Shaping a nanobody against an Oerskovia DUF222 protein

The starting design is a 125-residue nanobody that sits against a mostly helical surface of its target, a DUF222 domain-containing protein from Oerskovia.

Target sequence: MKAEGGRMTRQEPGADLSRLARELAFSGDLADEHARWTLYDQALGRGLHDLVAAAVAEDDDQVMASGVVVAALERVPSVDRARWVALTSDWAVADFVARRAAELEILESVSGAVPAPDDGLRPAAEGLGVDGWSDWLQLRAASSATRADVLDTLAASGRTRRIRHVAATTRGRGGGAGGEG

Starting nanobody: QVQLVESGGGSVQAGGSLRLSCAASGKGFETIFVGWFRQAPGKEREGVAALIREDGSTYYADSVKGRFTVSLDNAKNTVYLQMNSLKPEDTALYYCAALAARIIGGVPDDYDFYWGQGTQVTVSA

In silico complex, binder last:
Amino acid sequence: MKAEGGRMTRQEPGADLSRLARELAFSGDLADEHARWTLYDQALGRGLHDLVAAAVAEDDDQVMASGVVVAALERVPSVDRARWVALTSDWAVADFVARRAAELEILESVSGAVPAPDDGLRPAAEGLGVDGWSDWLQLRAASSATRADVLDTLAASGRTRRIRHVAATTRGRGGGAGGEG
Amino acid sequence: QVQLVESGGGSVQAGGSLRLSCAASGKGFETIFVGWFRQAPGKEREGVAALIREDGSTYYADSVKGRFTVSLDNAKNTVYLQMNSLKPEDTALYYCAALAARIIGGVPDDYDFYWGQGTQVTVSA
């Protein structure tokens, strides 16, 4: 929103970016991608995910916008990730964004975000294909998984030394079901 | 703190090549996404190329596709922009920017954006 000679308008070109800047009282130069990156980062930290998605979809700088989308995927709720995948479906980053979104679903299914009790119906660690997970997914699961079978698999056969060490550390803190398995 | 240092700028005749480097330094974080941007005299800054460190995915503005290549040397924590078949319209101040995650307990956590000071590229006819 910009006042011009005391006149107010309800809509301006780039309305979503302008609305986001007003919501945060952001005074940086929105033509400058450094300032836009700062604005988007602050907005993601404030939980303004829908406004960021709308604004970044309008952003002509797809290199910068791709960085914002990559940063957003881990910060937005699972139910909202489909919007971000769709937003980038014809962008060069489309395959990465779709893959990372799918990896986050797996991560959340084995971590404290949505653990279900072992009722015999959930897949065992080998059924999850842990050996086929990316290094990123193995490392993140090593840090946050609450399933002892997943942590034991990663500690024994995680692809890198860092993954194995992180999994063993998490396992020793009781990140799995107390090791009585 | 992440510090980004560009190098490799200079003057070259049209048709020539240059390789820009963006060296990231610092402990306790790792770079996830690196972008190259440029600002020509009298123009707004534009994104030129980007690389996602984790899977090597790359992106290019249409104006540089086929001529520029972004790549990563993990051992040196350095991202390169190889610029071939340079044209006078490629004359600009080139910047790198990175999205980096801090390492907390051995894993990436919070993301912050960092950018360098820029390196000048001048392409003469």

All structures and binding outcomes here are computed, and none is measured. Residues are numbered sequentially along each chain, not by an antibody scheme.

The nanobody uses all three binding loops. Phe33 in CDR1 rests on target Val63, Ser66 and Gly67, CDR2 meets target Phe96, Arg99 and Arg100, and CDR3 reaches target Trp37, Glu74 and Leu139. The framework adds contacts around target Glu33. This design is the current lead until another outscores it.

What does E30L/F113L do? Prediction: binding is essentially unchanged. In CDR1, Leu30 gives up the glutamate's salt bridge to target Arg162, which gains a backbone hydrogen bond from binder Gly106. In CDR3, Leu113 leans on target Trp37 as the phenylalanine does. Neither substitution is kept.

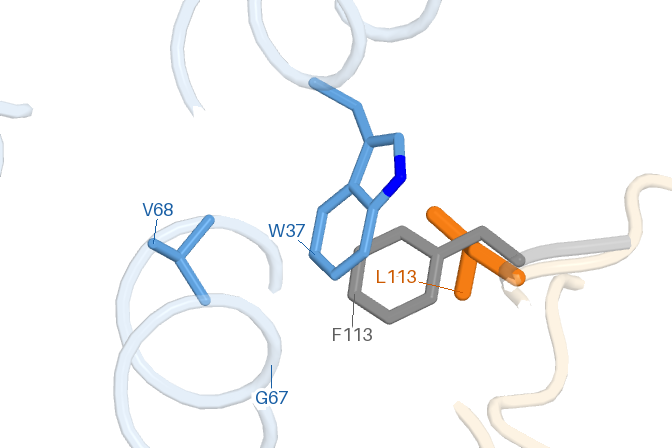
F113L beside target Trp37, Gly67 and Val68, with the old side chain gray, the new one orange and target residues blue. These views use one predicted model apiece and draw its polar contacts as dashes; the text follows the consensus of the predictions, so the two can differ.

How does G105S/F113Y fare in CDR3? Prediction: it is about level with the current lead by the score. Gly105 only grazes target Val166, and serine finds no lasting partner. Tyr113 stays on target Trp37 and adds a hydrogen bond to the backbone of target Gly67, but the pair brings no net gain and is dropped.

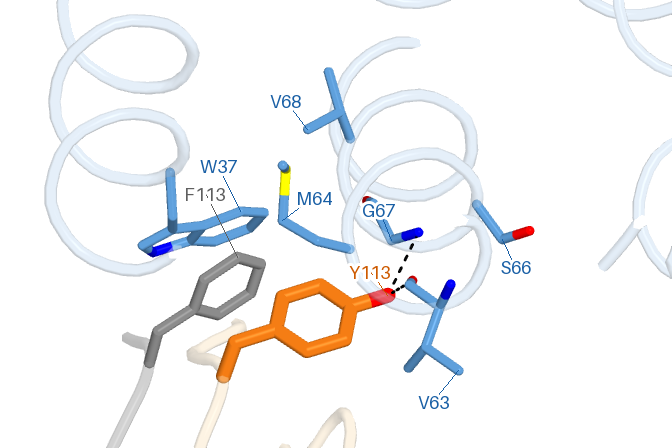
F113Y with target Trp37, Val63, Met64 and Gly67.

What happens with F33E in CDR1? Prediction: computed binding goes down sharply. No reliable bound arrangement emerges. The phenyl ring covers an uncharged patch at target Val63, Ser66 and Gly67, where a carboxylate would probably shed water without finding a countercharge.

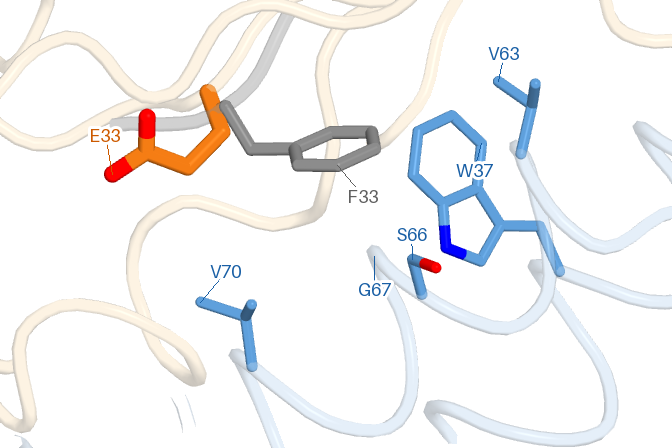
F33E laid onto the earlier design's pose, near target Val63, Ser66 and Gly67.

What about S57K in CDR2? Prediction: affinity decreases. Ser57 just brushes target Phe96, while lysine forms a salt bridge with target Asp95. However, binder Phe37 loses target Glu33 and Met64, and binder Gly47 loses its backbone hydrogen bond to target Asp61. The new charge pair may come at the expense of the framework's fit.

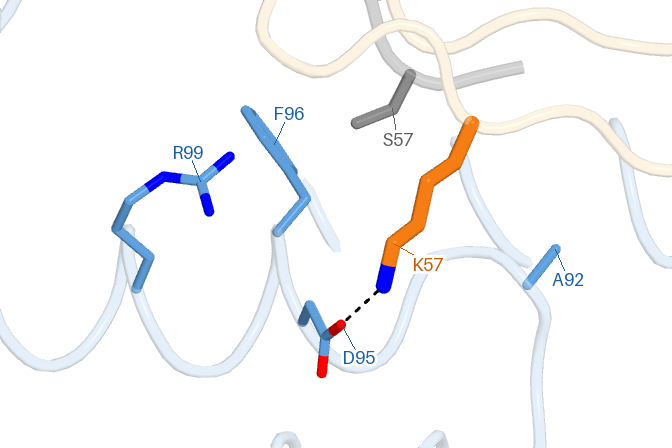
S57K near target Ala92, Asp95, Phe96 and Arg99.

How does F33H/F113S compare? Prediction: it is far inferior by the score. The design cannot be placed on the target with confidence. Both phenylalanines, one on target Val63 and the other on target Trp37, become more polar residues. Lost nonpolar packing is a plausible cause, though the two effects cannot be separated.

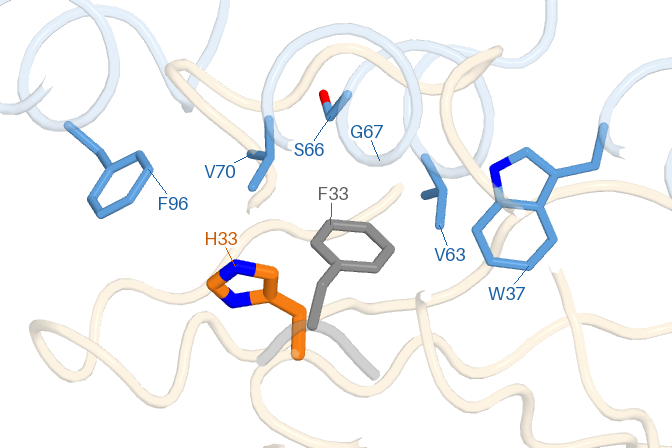
F33H laid onto the earlier design's pose, near target Val63, Ser66 and Gly67.

What comes of F33I/I103F? Prediction: binding is improved, and this becomes the current lead. Ile33 retains only Ser66 of the ring's target partners, while CDR3's Phe103 lies against target Arg162, which isoleucine hardly reaches. Aromatic rings often pair well with arginine's flat, charged tip. Contacts also shift elsewhere, including a new backbone hydrogen bond from binder Pro108 to target Arg140, and neither substitution can take sole credit.

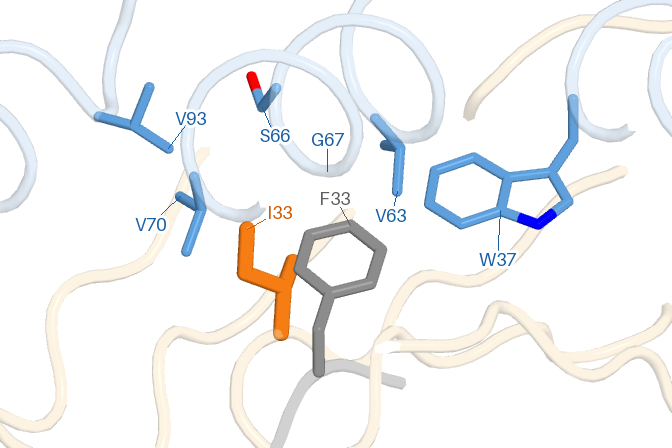
F33I with target Val63, Ser66, Gly67 and Val93.

What is the effect of E54Y in CDR2? Prediction: affinity decreases steeply. In the current lead, Glu54 touches target Phe96 and forms salt bridges with target Arg99 and Arg100. Tyrosine contacts target Phe96, Arg99 and Ser134 and hydrogen-bonds to target Arg99 and Glu103. These contacts apparently cannot replace a negative charge beside the arginines.

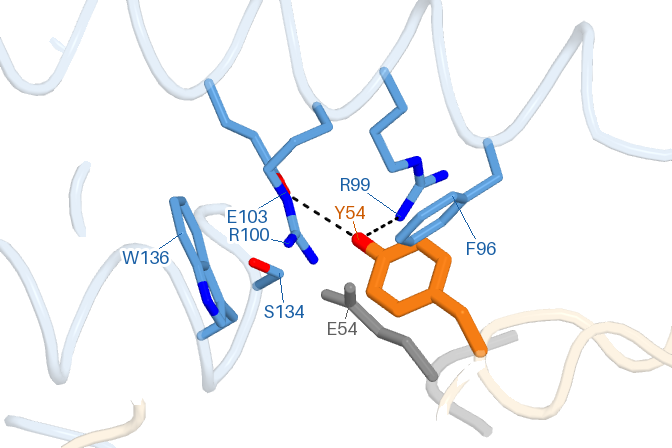
E54Y among target Phe96, Arg99, Arg100 and Glu103.

And D112M in CDR3? Prediction: binding is greatly reduced. Asp112 accepts a hydrogen bond from target Trp37, whereas methionine merely skims that ring. The bond between binder Pro108 and target Arg140 also disappears. The tryptophan's indole NH seems to need a good acceptor here more than extra nonpolar surface.

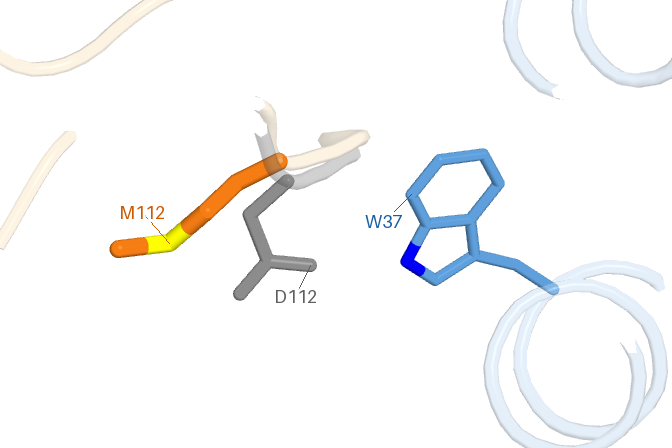
D112M next to target Trp37.

How does I33N/Y59F turn out? Prediction: computed binding goes far down, with no dependable pose to inspect. Asparagine puts a polar amide where Ile33 meets target Ser66, and phenylalanine removes the hydroxyl from CDR2's Tyr59, which rests on target Val63 and Ala92. Either could be responsible, though the result fits a nonpolar preference at binder position 33.

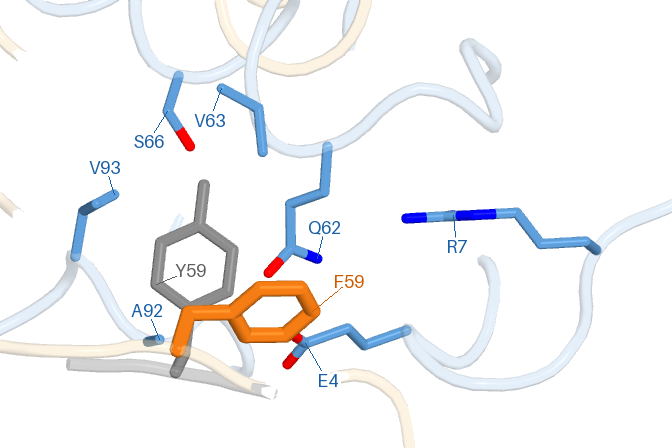
Y59F laid onto the earlier design's pose, near target Gln62, Val63 and Ala92.

What does D55T do in CDR2? Prediction: affinity increases, and the substitution joins the current lead. The aspartate's salt bridge to target Arg99 gives way to threonine packing against target Phe96, and binder Pro108 gains packing with target Arg140. With binder Glu54 already supplying negative charge, a methyl-bearing side chain beside the ring may be worth more than a second acid.

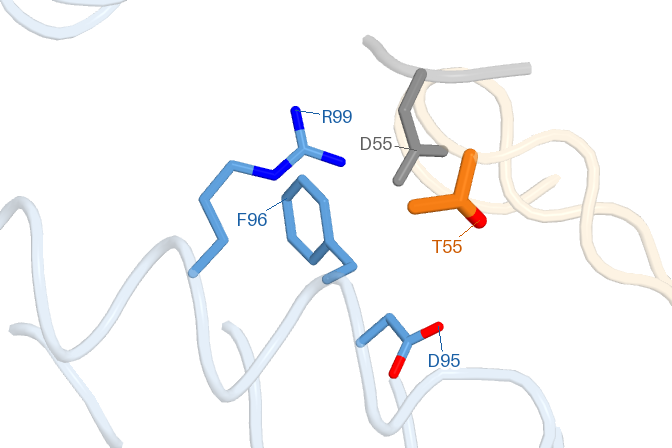
D55T beside target Asp95, Phe96 and Arg99.

Where does I33Q/Y111I land? Prediction: far below the current lead by the score. Gln33 replaces packing against target Ser66 with hydrogen bonds to that serine and the backbone of target Val63. In CDR3, Ile111 still touches target Glu74 but loses the tyrosine's hydrogen bond to it, along with contact to target Val70 and Ala71. Binder Arg45 also loses its salt bridge to target Glu33. The new bonds seemingly fail to offset these losses.

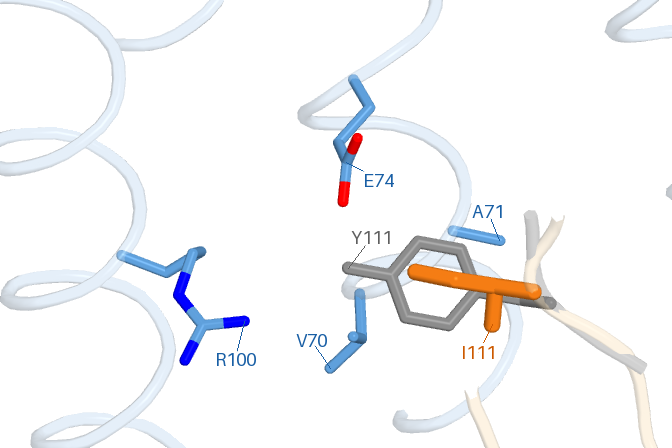
Y111I with target Val70, Ala71 and Glu74.

What follows from F103Q? Prediction: affinity holds about steady, and Phe103 stays. By now this CDR3 ring makes only glancing contact with target Leu139 and Arg162, and glutamine is similarly peripheral. The current lead appears not to depend on an aromatic residue here.

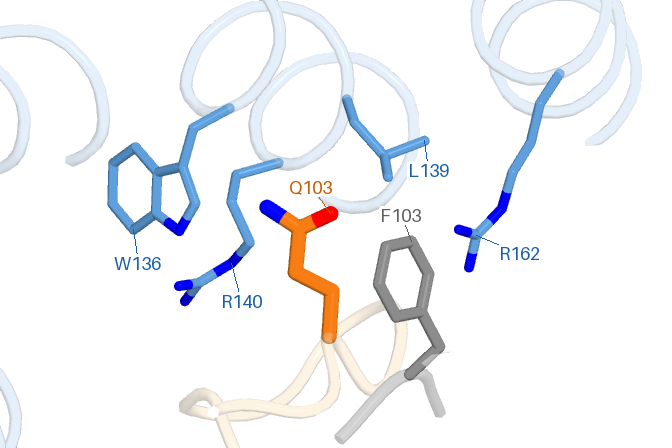
F103Q near target Trp136, Leu139 and Arg162.

What about D109S/Y111W in CDR3? Prediction: binding is strongly reduced. Binder position 109 has no persistent target contact with either side chain. Trp111 keeps target Ala71 and Glu74 but loses target Val70 and the hydrogen bond to Glu74. That suggests tyrosine's shape and hydroxyl matter, although an indirect effect of Ser109 remains possible.

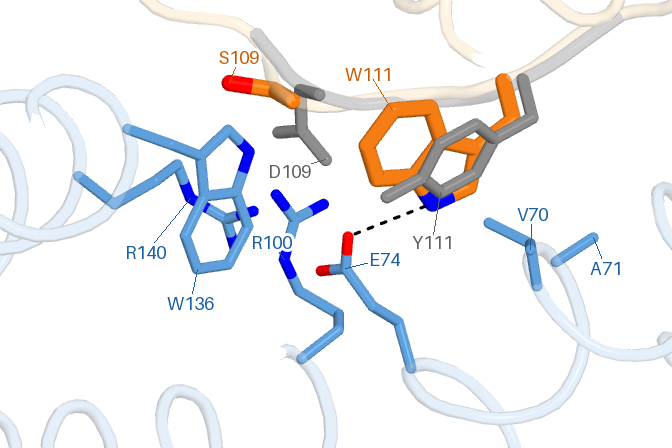
D109S/Y111W with target Val70, Ala71, Glu74 and Arg140.

How does L99F fare in CDR3? Prediction: computed binding goes up, making this the current lead. Phenylalanine touches the same target residues as leucine, Trp37, Gly67 and Val70, so its partners alone do not explain the gain. The larger ring may fill this nonpolar space more fully. Binder Ile33 also picks up target Val63, while binder Trp115 loses target Trp37.

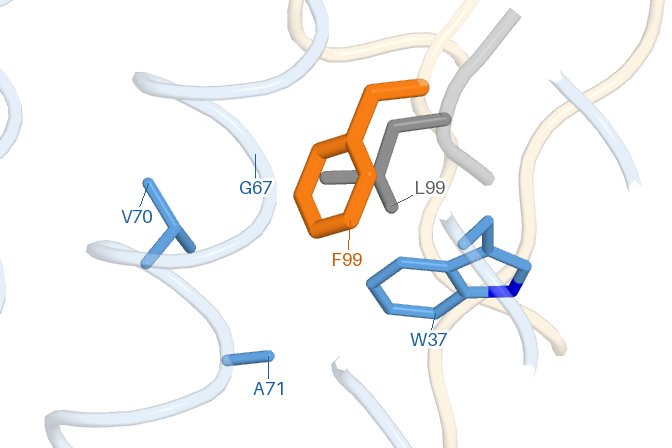
L99F among target Trp37, Gly67, Val70 and Ala71.

What happens with G106Y in CDR3? Prediction: binding is about unchanged, so glycine stays. Gly106 scarcely meets target Leu139 and Arg162, while tyrosine lies against target Arg162, His165 and Val166. Binder Val107 and Pro108 lose target Val166 and Trp136 respectively, so the loop may simply be trading contacts.

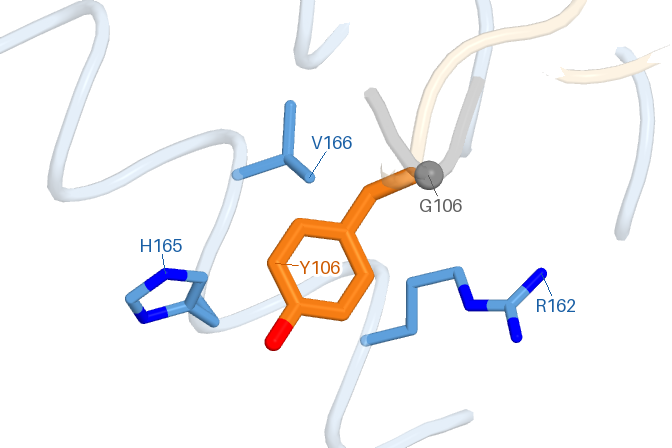
G106Y beside target Arg162, His165 and Val166.

How does F103Y compare? Prediction: it roughly ties with the current lead by the score and is not kept. Either ring only brushes target Leu139. A salt bridge appears between binder Asp110 and target Arg75, with no evident benefit.

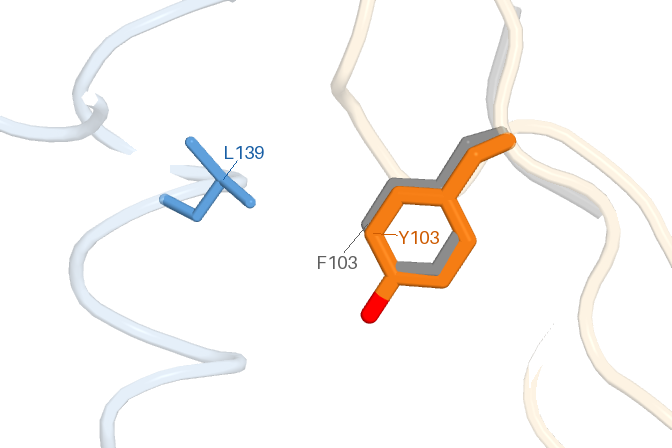
F103Y near target Leu139.

What does I52Q do in CDR2? Prediction: computed binding hardly moves, and isoleucine is retained. Ile52 contacts target Ala92, Val93 and Phe96. Glutamine keeps the latter two, perhaps because its methylene groups supply enough nonpolar surface.

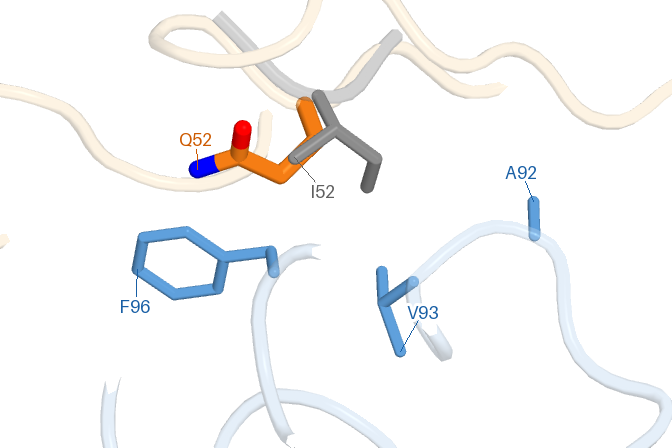
I52Q with target Ala92, Val93 and Phe96.

The best design overall is F33I/D55T/L99F/I103F, with a confidently modelled interface and predicted binding far better than at the start.

Final nanobody: QVQLVESGGGSVQAGGSLRLSCAASGKGFETIIVGWFRQAPGKEREGVAALIRETGSTYYADSVKGRFTVSLDNAKNTVYLQMNSLKPEDTALYYCAAFAARFIGGVPDDYDFYWGQGTQVTVSA

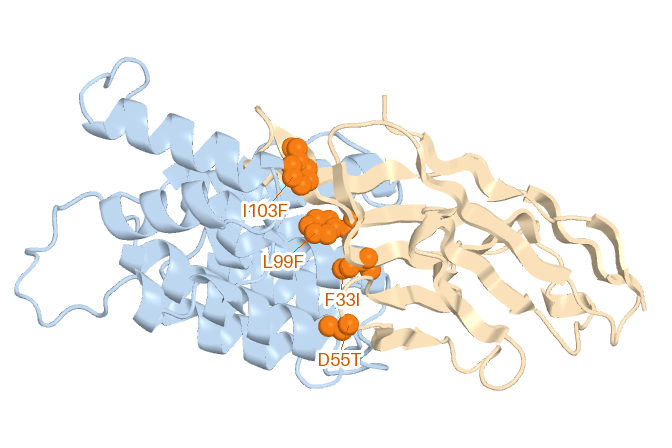
The final complex, with the target pale blue, the binder pale orange and the F33I/D55T/L99F/I103F side chains as orange spheres.

The predictions favor a binder that covers target Trp37, Val63, Gly67 and Val70 with nonpolar side chains: isoleucine or phenylalanine at binder position 33, phenylalanine over leucine at 99, and a hydrophobic residue at 113. Around that core they favor particular polar partners, with binder Glu54 facing target Arg99, binder Asp112 bonding to target Trp37, and probably binder Tyr111 bonding to target Glu74. At binder position 55, threonine against target Phe96 is preferred to aspartate.

Binder positions 52, 103 and 106 tolerate the alternatives tried. The predictions argue against lysine at 57, replacing the acids at 54 or 112, and polar residues at 33, although only glutamate is tested alone there. An added salt bridge or hydrogen bond does not by itself ensure better predicted binding, so each should be weighed against the contacts it displaces.